The target was a hydrogenase maturation protease from Clostridiaceae, or possibly one domain of it. Its binding site combined loops and helices bearing both hydrophobic and charged side chains.

Target sequence: MKSKVIGIGNRIMSDDAIGNLIAEELKEVLEKLGVEVIVGETDIEYCLSCIEDGDVLFIIDATLYGLEPGTLTILELESCKEDYDKGYSQHQLSLIKLLSNCSVKKVSGYIVGIEVSNVGFGVEISEILKNNFNEIKQRVYDFITSKGE

Starting design, an 82-residue helical minibinder: MSSKFLEERYRKEFDPPAEENKLFVALHFAYGDYYRELRKSGGNKKLGREVLEEYWEEIKEIFKDDPEYQKVYEKVVEKYSQ

Folding the sequences together gives this model.
Amino acid sequence: MKSKVIGIGNRIMSDDAIGNLIAEELKEVLEKLGVEVIVGETDIEYCLSCIEDGDVLFIIDATLYGLEPGTLTILELESCKEDYDKGYSQHQLSLIKLLSNCSVKKVSGYIVGIEVSNVGFGVEISEILKNNFNEIKQRVYDFITSKGE
Amino acid sequence: MSSKFLEERYRKEFDPPAEENKLFVALHFAYGDYYRELRKSGGNKKLGREVLEEYWEEIKEIFKDDPEYQKVYEKVVEKYSQ
């Protein structure tokens, strides 16, 4: 059983880069703790190839629930499978959707959603996320490491 | 690379119609394939840029008459031309 962090999102859609950016920033420190970090970008097949039976996953992704940007919304992976069709996502091909449909791999874990403010075309995250980046990173780190015990 | 090819590829990964989201589909695959090439090549940005060049015509055509888009597009090209 191994903990794996998977960042997903599109770096040219402004704040949609946040999951990959946070995963990149945490990669070295988390891997020293035995947590594998996959910066998945939009490559879902690659992400799937990195997942094994019994893995505990932390999927870091952007959310647009209308909350304050930077807010974490954390859902258990098991409950997301039940609400799959209700969940809105412009990236409707998500790792969660494929895991739910395939059932080839038995995994557990969490969706670590980071609320964003702008997902328009652009290569920079919003000033709000830039200004809060270190706080967001710390909260994501704290959550991941709280579950590694 | 044609819009029809990208649309067919998108439908393998997503359920809803993407017709009104042609920019999203093009950007999803363009930069996904760019980062996939970087991962395979150990960070070779020249090879990544070559992958993106096949997408530029479609992306540019989608927003050719929007001045704000042109500014962002130029920044994207500059960033990924390094």

All structures and effects on binding described here came from computation, and none was measured experimentally. Each variant was built on and compared with the reference, meaning the best design up to that point, initially the starting design.

## Variant 1: E13L/F24H

Binder Glu13, in helix 1, lay near the like charge of target Glu45, while Phe24, in helix 2, packed against target Gln90 and His91. The variant underperformed in silico and was set aside. It could not be placed reliably on the target. Any relief of charge repulsion may have been outweighed by exchanging the phenyl ring for a smaller, more polar one.

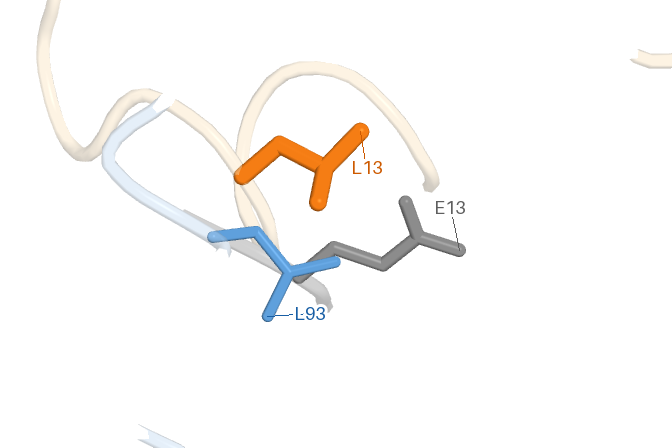
E13L, laid onto the reference pose near target Leu93, with the old side chain gray, the new one orange and the target residue blue. Dashes in these pictures mark polar contacts in a single prediction; only those that persist from model to model count as bonds in the text.

## Variant 2: L27N/V72L

In binder helix 2, Leu27 made a backbone hydrogen bond to target Asn10 and touched Ile12 and Phe121. Binder Val72, in helix 4, met the same phenylalanine. The result was a predicted loss, leaving the reference unchanged. No dependable binding mode emerged. Polar asparagine probably suited this hydrophobic patch poorly, although crowding by the larger Leu72 was also possible.

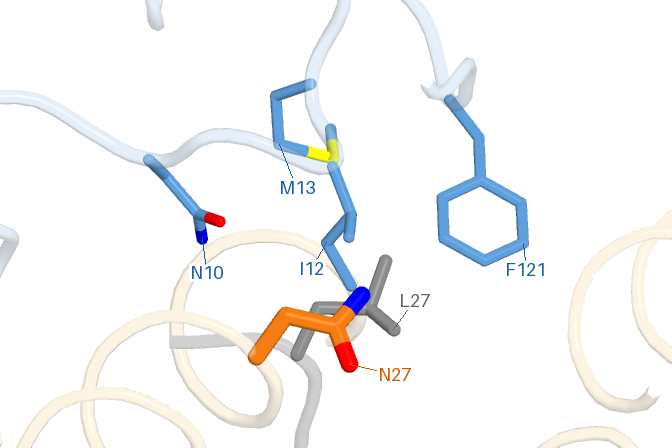
L27N with target Asn10, Ile12, Met13 and Phe121.

## Variant 3: H28K/K79W

Binder His28, in helix 2, rested against target Thr42 and formed a backbone hydrogen bond with it; Lys79, in helix 4, contacted target Val123. This variant was a poorer predicted binder and was dropped. Its position on the target was uncertain, so contacts could not show whether the flexible lysine or the bulky tryptophan was responsible.

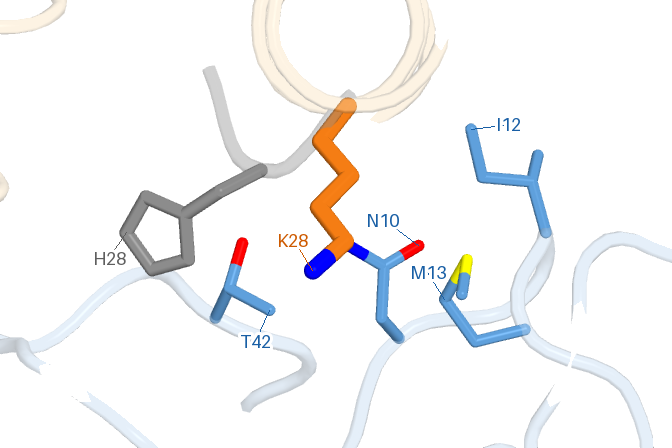
H28K with target Asn10, Ile12, Met13 and Thr42.

## Variant 4: G32T/Y35I

Both substitutions lay in binder helix 2, where Gly32 only grazed target Thr42 and Tyr35 leaned on target Glu41. The variant outperformed the starting design in silico and became the reference.

Thr32 made both a backbone and a side-chain hydrogen bond to target Thr42, and Ile35 kept the Glu41 contact. Elsewhere, binder Phe24 reached target Met13, while binder Asp15 lost its salt bridge to Lys97 and binder His28 its backbone bond to Thr42. Placing a hydroxyl group beside a polar target loop plausibly explained the gain, though neither substitution was tested alone.

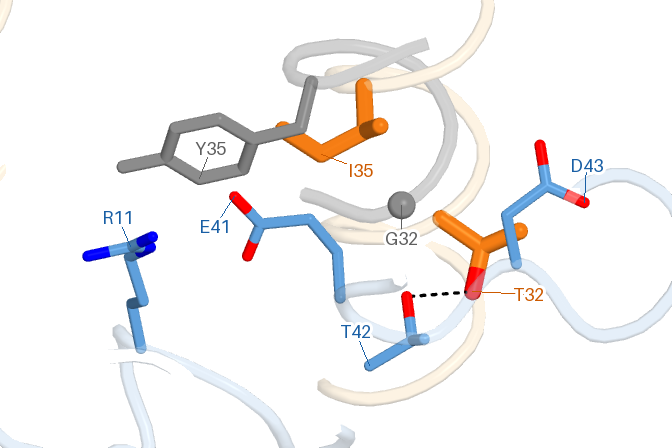
G32T/Y35I with target Arg11, Glu41, Thr42 and Asp43.

## Variant 5: E20Y/I35K

Glu20, in a binder loop, had no persistent target partner, whereas binder Ile35 lay against target Glu41. A large predicted loss followed, and neither substitution was kept. The complex could not be modelled with confidence. Lysine might have been expected to complement the glutamate, but a compact hydrophobic side chain may have mattered more, or Tyr20 may have disturbed its loop.

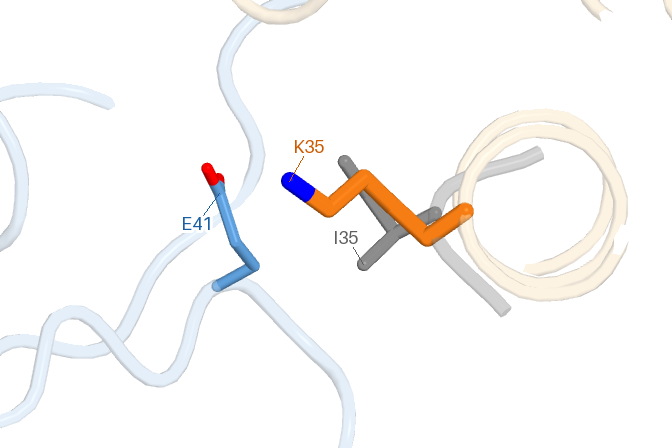
I35K, laid onto the reference pose, beside target Glu41.

## Variant 6: F14H/I35H

Histidine replaced both binder Phe14, which contacted target Gln90 and Ser94 from helix 1, and binder Ile35, the neighbour of target Glu41. The variant was a far poorer predicted binder and was discarded. It had no reliable docked arrangement. Making two packing residues more polar at once probably reduced the benefit of burying them.

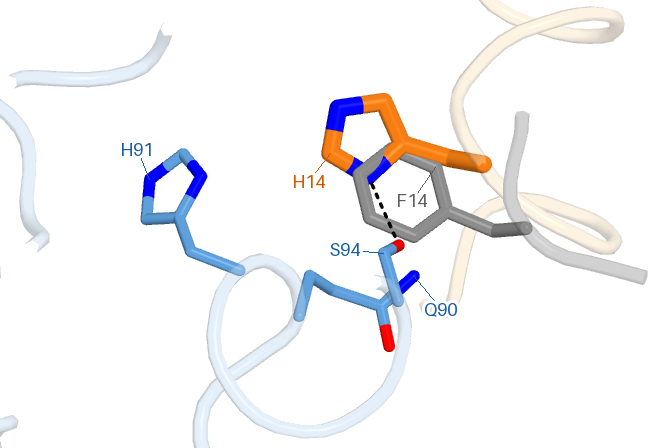
F14H with target Gln90, His91 and Ser94.

## Variant 7: E13Q/I35R

In the reference, binder Glu13 made a backbone hydrogen bond to target Ser94, and binder Ile35 touched target Glu41. This pair underperformed by a wide margin in silico, so the reference stood. The new contacts were too uncertain to interpret. Because glutamine could in principle preserve a backbone bond, the long, charged Arg35 was a plausible but unproven cause.

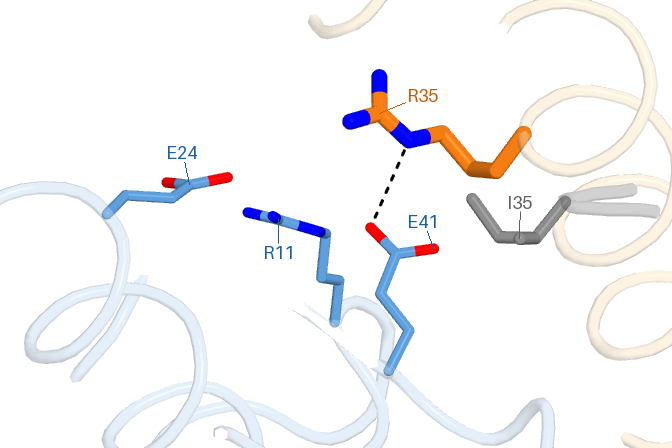
I35R with target Arg11, Glu24 and Glu41.

## Variant 8: D15G/V72A

The binder loop residue Asp15 now only brushed target Lys97, while binder Val72 sat against target Phe121. The substitutions gave a predicted gain, and both entered the reference.

Gly15 remained marginally in touch with Lys97, and Ala72 still met Phe121. Binder Phe14 traded its contact with target Gln90 for the hydrophobic Ile44 and Leu98. A flexible glycine may have let the adjacent ring settle into a more suitable site, and alanine may have given Phe121 more room.

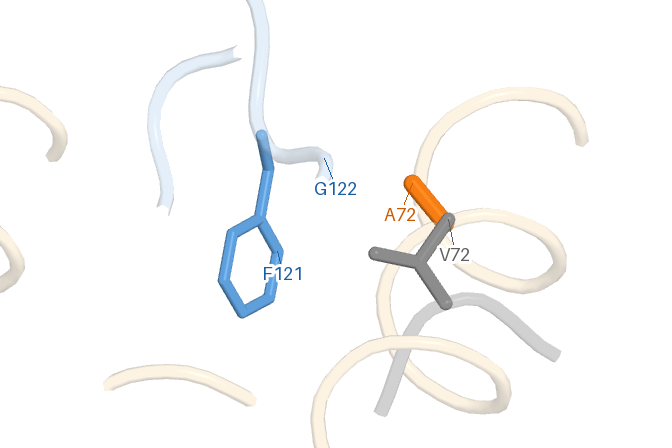
V72A with target Phe121 and Gly122.

## Variant 9: F24N/I59S

Binder Phe24 spanned target Met13, Gln90 and His91, and Ile59, in binder helix 3, bordered target Phe121. The predicted loss was large, and the variant was not retained.

The binder shifted on the target, with Asn24 scarcely reaching Met13 and Ser59 holding no lasting contact. Binder Glu13 gained a backbone hydrogen bond to target Ser94, but Phe14 left target Ile44 and Leu98, and Leu27 lost its bond to target Asn10. The small polar side chains apparently could not replace the hydrophobic bulk that had positioned the binder.

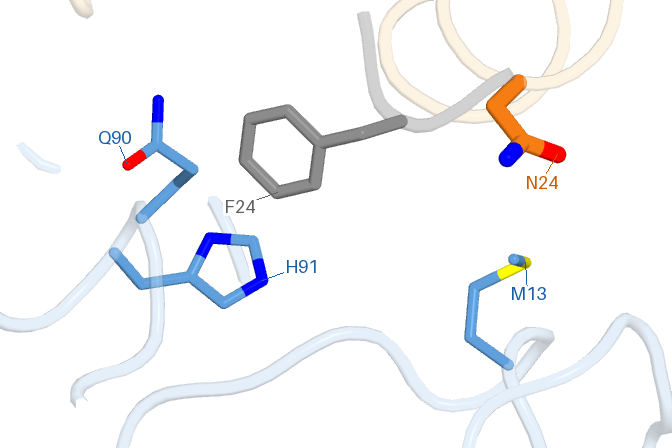
F24N with target Met13, Gln90 and His91.

## Variant 10: F14V/R39L

Binder Phe14 lay among target Ile44, Ser94 and Leu98. Arg39, in binder helix 2, formed a salt bridge with target Asp43 and rested on Tyr46. In silico, the variant greatly underperformed the reference, which was kept. No trustworthy placement was obtained. Valine was probably too short to stand in for the ring, and leucine could not supply the charge pair.

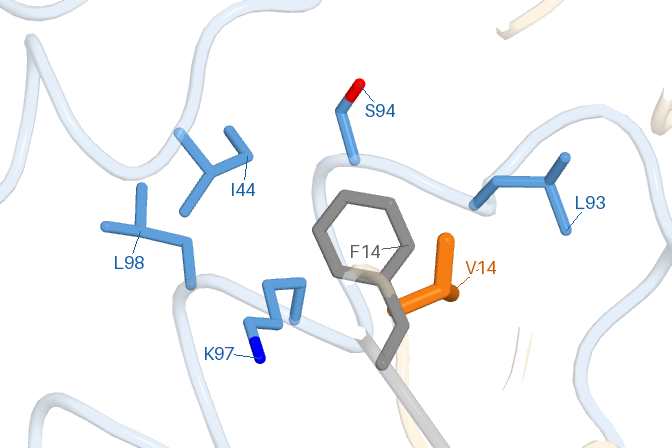
F14V with target Ile44, Leu93, Ser94, Lys97 and Leu98.

## Variant 11: P16G/Y80F

Pro16, in a binder loop, made glancing contact with target Lys97, and Tyr80, in helix 4, touched target Ile12. The variant was a poorer predicted binder and was not carried forward.

Phe80 contacted target Arg11 as well as Ile12, but Gly16 had no stable partner. Binder Phe14 lost target Ile44 and Leu98, and binder Ile59 lost Phe121. A second consecutive glycine may have left the loop too loose to support Phe14.

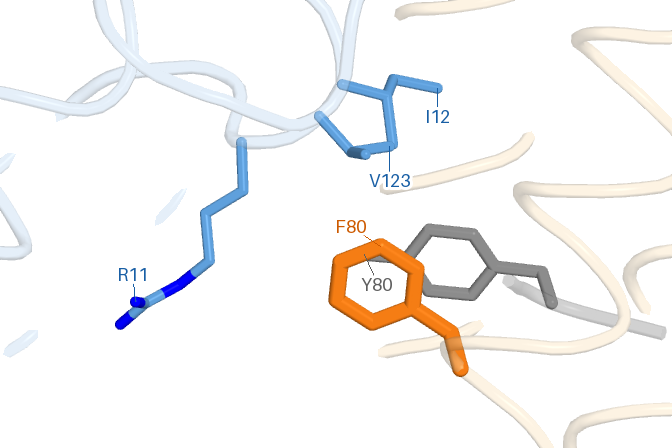
Y80F with target Arg11, Ile12 and Val123.

## Variant 12: L27Y/R36K

Binder Leu27 nestled against target Ile12, Met13 and Phe121, with a backbone hydrogen bond to Asn10. Further along helix 2, Arg36 formed salt bridges with target Asp43 and Glu45. The pair produced a large predicted loss and was rejected.

Tyr27 retained the leucine's partners, while Lys36 still touched Asp43 but bridged only to Glu45. Binder Thr32 lost its backbone bond to target Thr42, and Phe14 parted from target Ile44 and Leu98. The bulkier tyrosine may have strained the fit, or lysine may have been an incomplete replacement for arginine's broad guanidinium group.

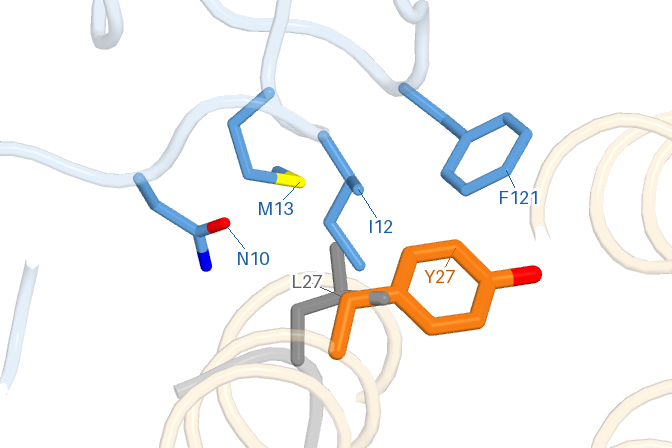
L27Y with target Asn10, Ile12, Met13 and Phe121.

## Variant 13: F63V/A72S

Phe63, in binder helix 3, had no consistent contact with the target, and binder Ala72 adjoined target Phe121. This variant was a far better predicted binder and became the reference.

Val63 now packed against Phe121, while Ser72 both touched that residue and hydrogen-bonded to its backbone. Binder Tyr69 gained contact with target Gly120, although Arg36 lost its salt bridge to target Glu45. The smaller valine probably let the target ring fit more snugly between binder helices 3 and 4, with serine satisfying a polar backbone group. Their contributions were not separated.

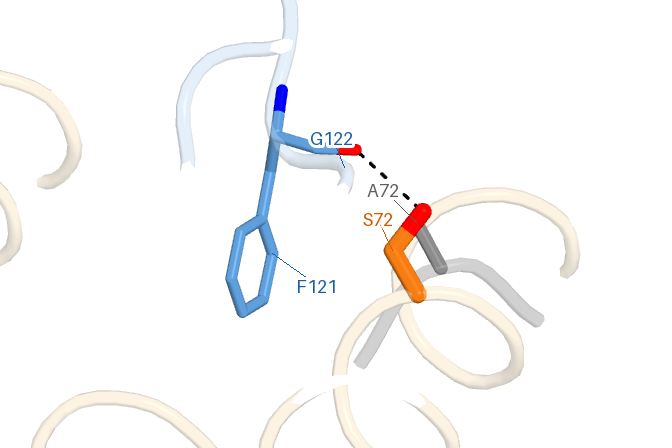
A72S with target Phe121 and Gly122.

## Variant 14: F24I/Y69F

Binder Phe24 covered target Met13, Gln90 and His91, while Tyr69, in helix 4, lay against target Gly120 and Phe121. The variant underperformed heavily in silico and was set aside.

Ile24 kept only a faint contact with Met13, and Phe69 held Phe121 but not Gly120. Binder Ile59 and Val63 lost Phe121, and Leu27 lost its bond to target Asn10, though Arg36 regained its bridge to target Glu45. Hydrophobicity without the ring's reach seemed insufficient at position 24, and removing the tyrosine hydroxyl may have added to the cost.

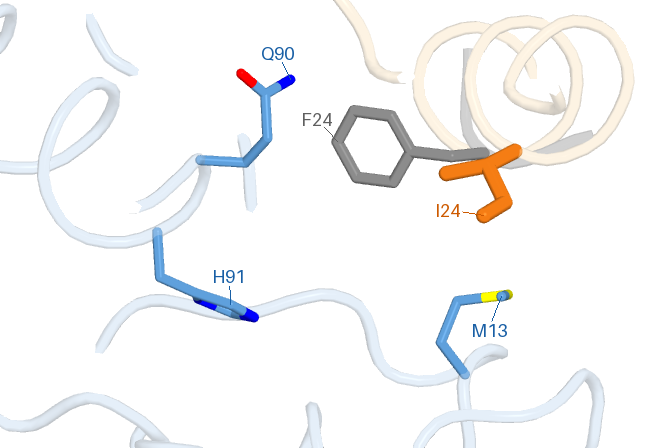
F24I with target Met13, Gln90 and His91.

## Variant 15: D33K/I35R

In binder helix 2, Asp33 had no regular target partner and Ile35 abutted target Glu41. The outcome was a large predicted loss, and the reference stayed in place.

Arg35 did form a salt bridge with Glu41, but the binder moved. Its Phe14 lost target Ile44 and Ser94, and its Phe24 lost Gln90. New contacts from binder Leu23 to target Phe121 and from binder Arg36 to target Glu45 did not compensate. The added charge pairing apparently came at the expense of aromatic packing elsewhere.

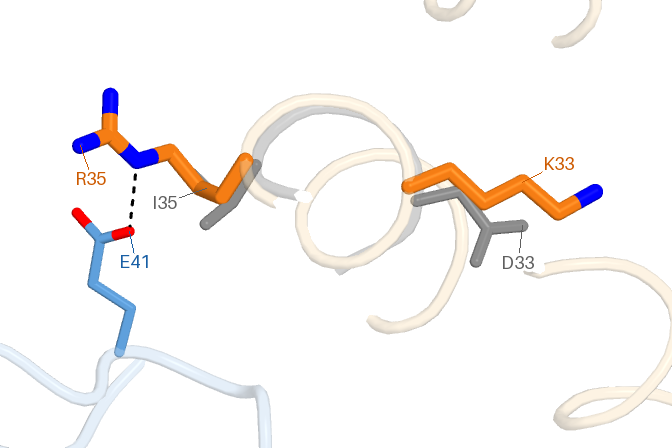
D33K/I35R with target Glu41.

## Variant 16: L27H/R39M

Binder Leu27 occupied the patch formed by target Ile12, Met13 and Phe121, and binder Arg39 engaged target Asp43 and Tyr46. The substitutions yielded a much poorer predicted binder and were not adopted.

His27 kept the backbone bond to target Asn10 but lost Ile12, while Met39 made no salt bridge and hardly reached Tyr46. Binder Phe24 lost target Met13, and binder Ile59 and Val63 lost Phe121. Binder Tyr31, Arg36 and Tyr80 gained contacts with target Thr42, Glu45 and Val123, respectively. These presumably could not offset the poorer hydrophobic fit and the missing charge pair.

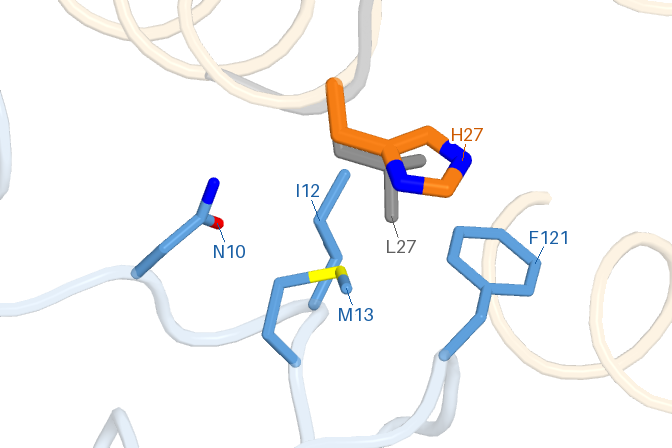
L27H with target Asn10, Ile12, Met13 and Phe121.

## Final design and target preferences

Variant 13 was the best overall. It carried D15G/G32T/Y35I/F63V/V72S relative to the starting design and was a far better predicted binder, with a confidently modelled interface.

Final sequence: MSSKFLEERYRKEFGPPAEENKLFVALHFAYTDYIRELRKSGGNKKLGREVLEEYWEEIKEIVKDDPEYQKSYEKVVEKYSQ

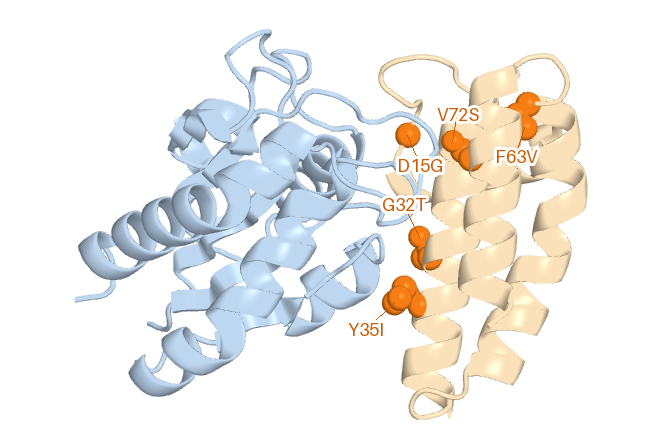
The final complex, with the target pale blue, the binder pale orange and side chains that differ from the start as orange spheres.

Because substitutions came in pairs, preferences at single positions remained inferences. The predictions favored enclosing target Phe121 with binder Leu27, Ile59, Val63, Tyr69, Tyr73 and Val76, together with a small residue at position 72, preferably a serine able to bond to the target backbone. Binder Val76 and Tyr80 also covered target Ile12, and Val76 and Lys79 met target Val123. Phenylalanine was favored at binder position 14, facing target Ile44 and Leu98, and at position 24, facing target Met13, Gln90 and His91.

Along the polar part of the site, the predictions favored binder Thr32 bonded to target Thr42, a compact Ile35 against target Glu41, and arginines at positions 36 and 39 paired with target Asp43. Two binder tyrosines that were never varied supplied further hydrogen bonds, Tyr10 to target Ser94 and Tyr31 to target Arg11 and Glu41. The computed results argued against smaller or more polar residues at binder positions 14 and 24, polar or bulkier ones at 27, uncharged ones at 39, a second loop glycine at 16, and lysine, arginine or histidine at 35, despite its acidic neighbour on the target.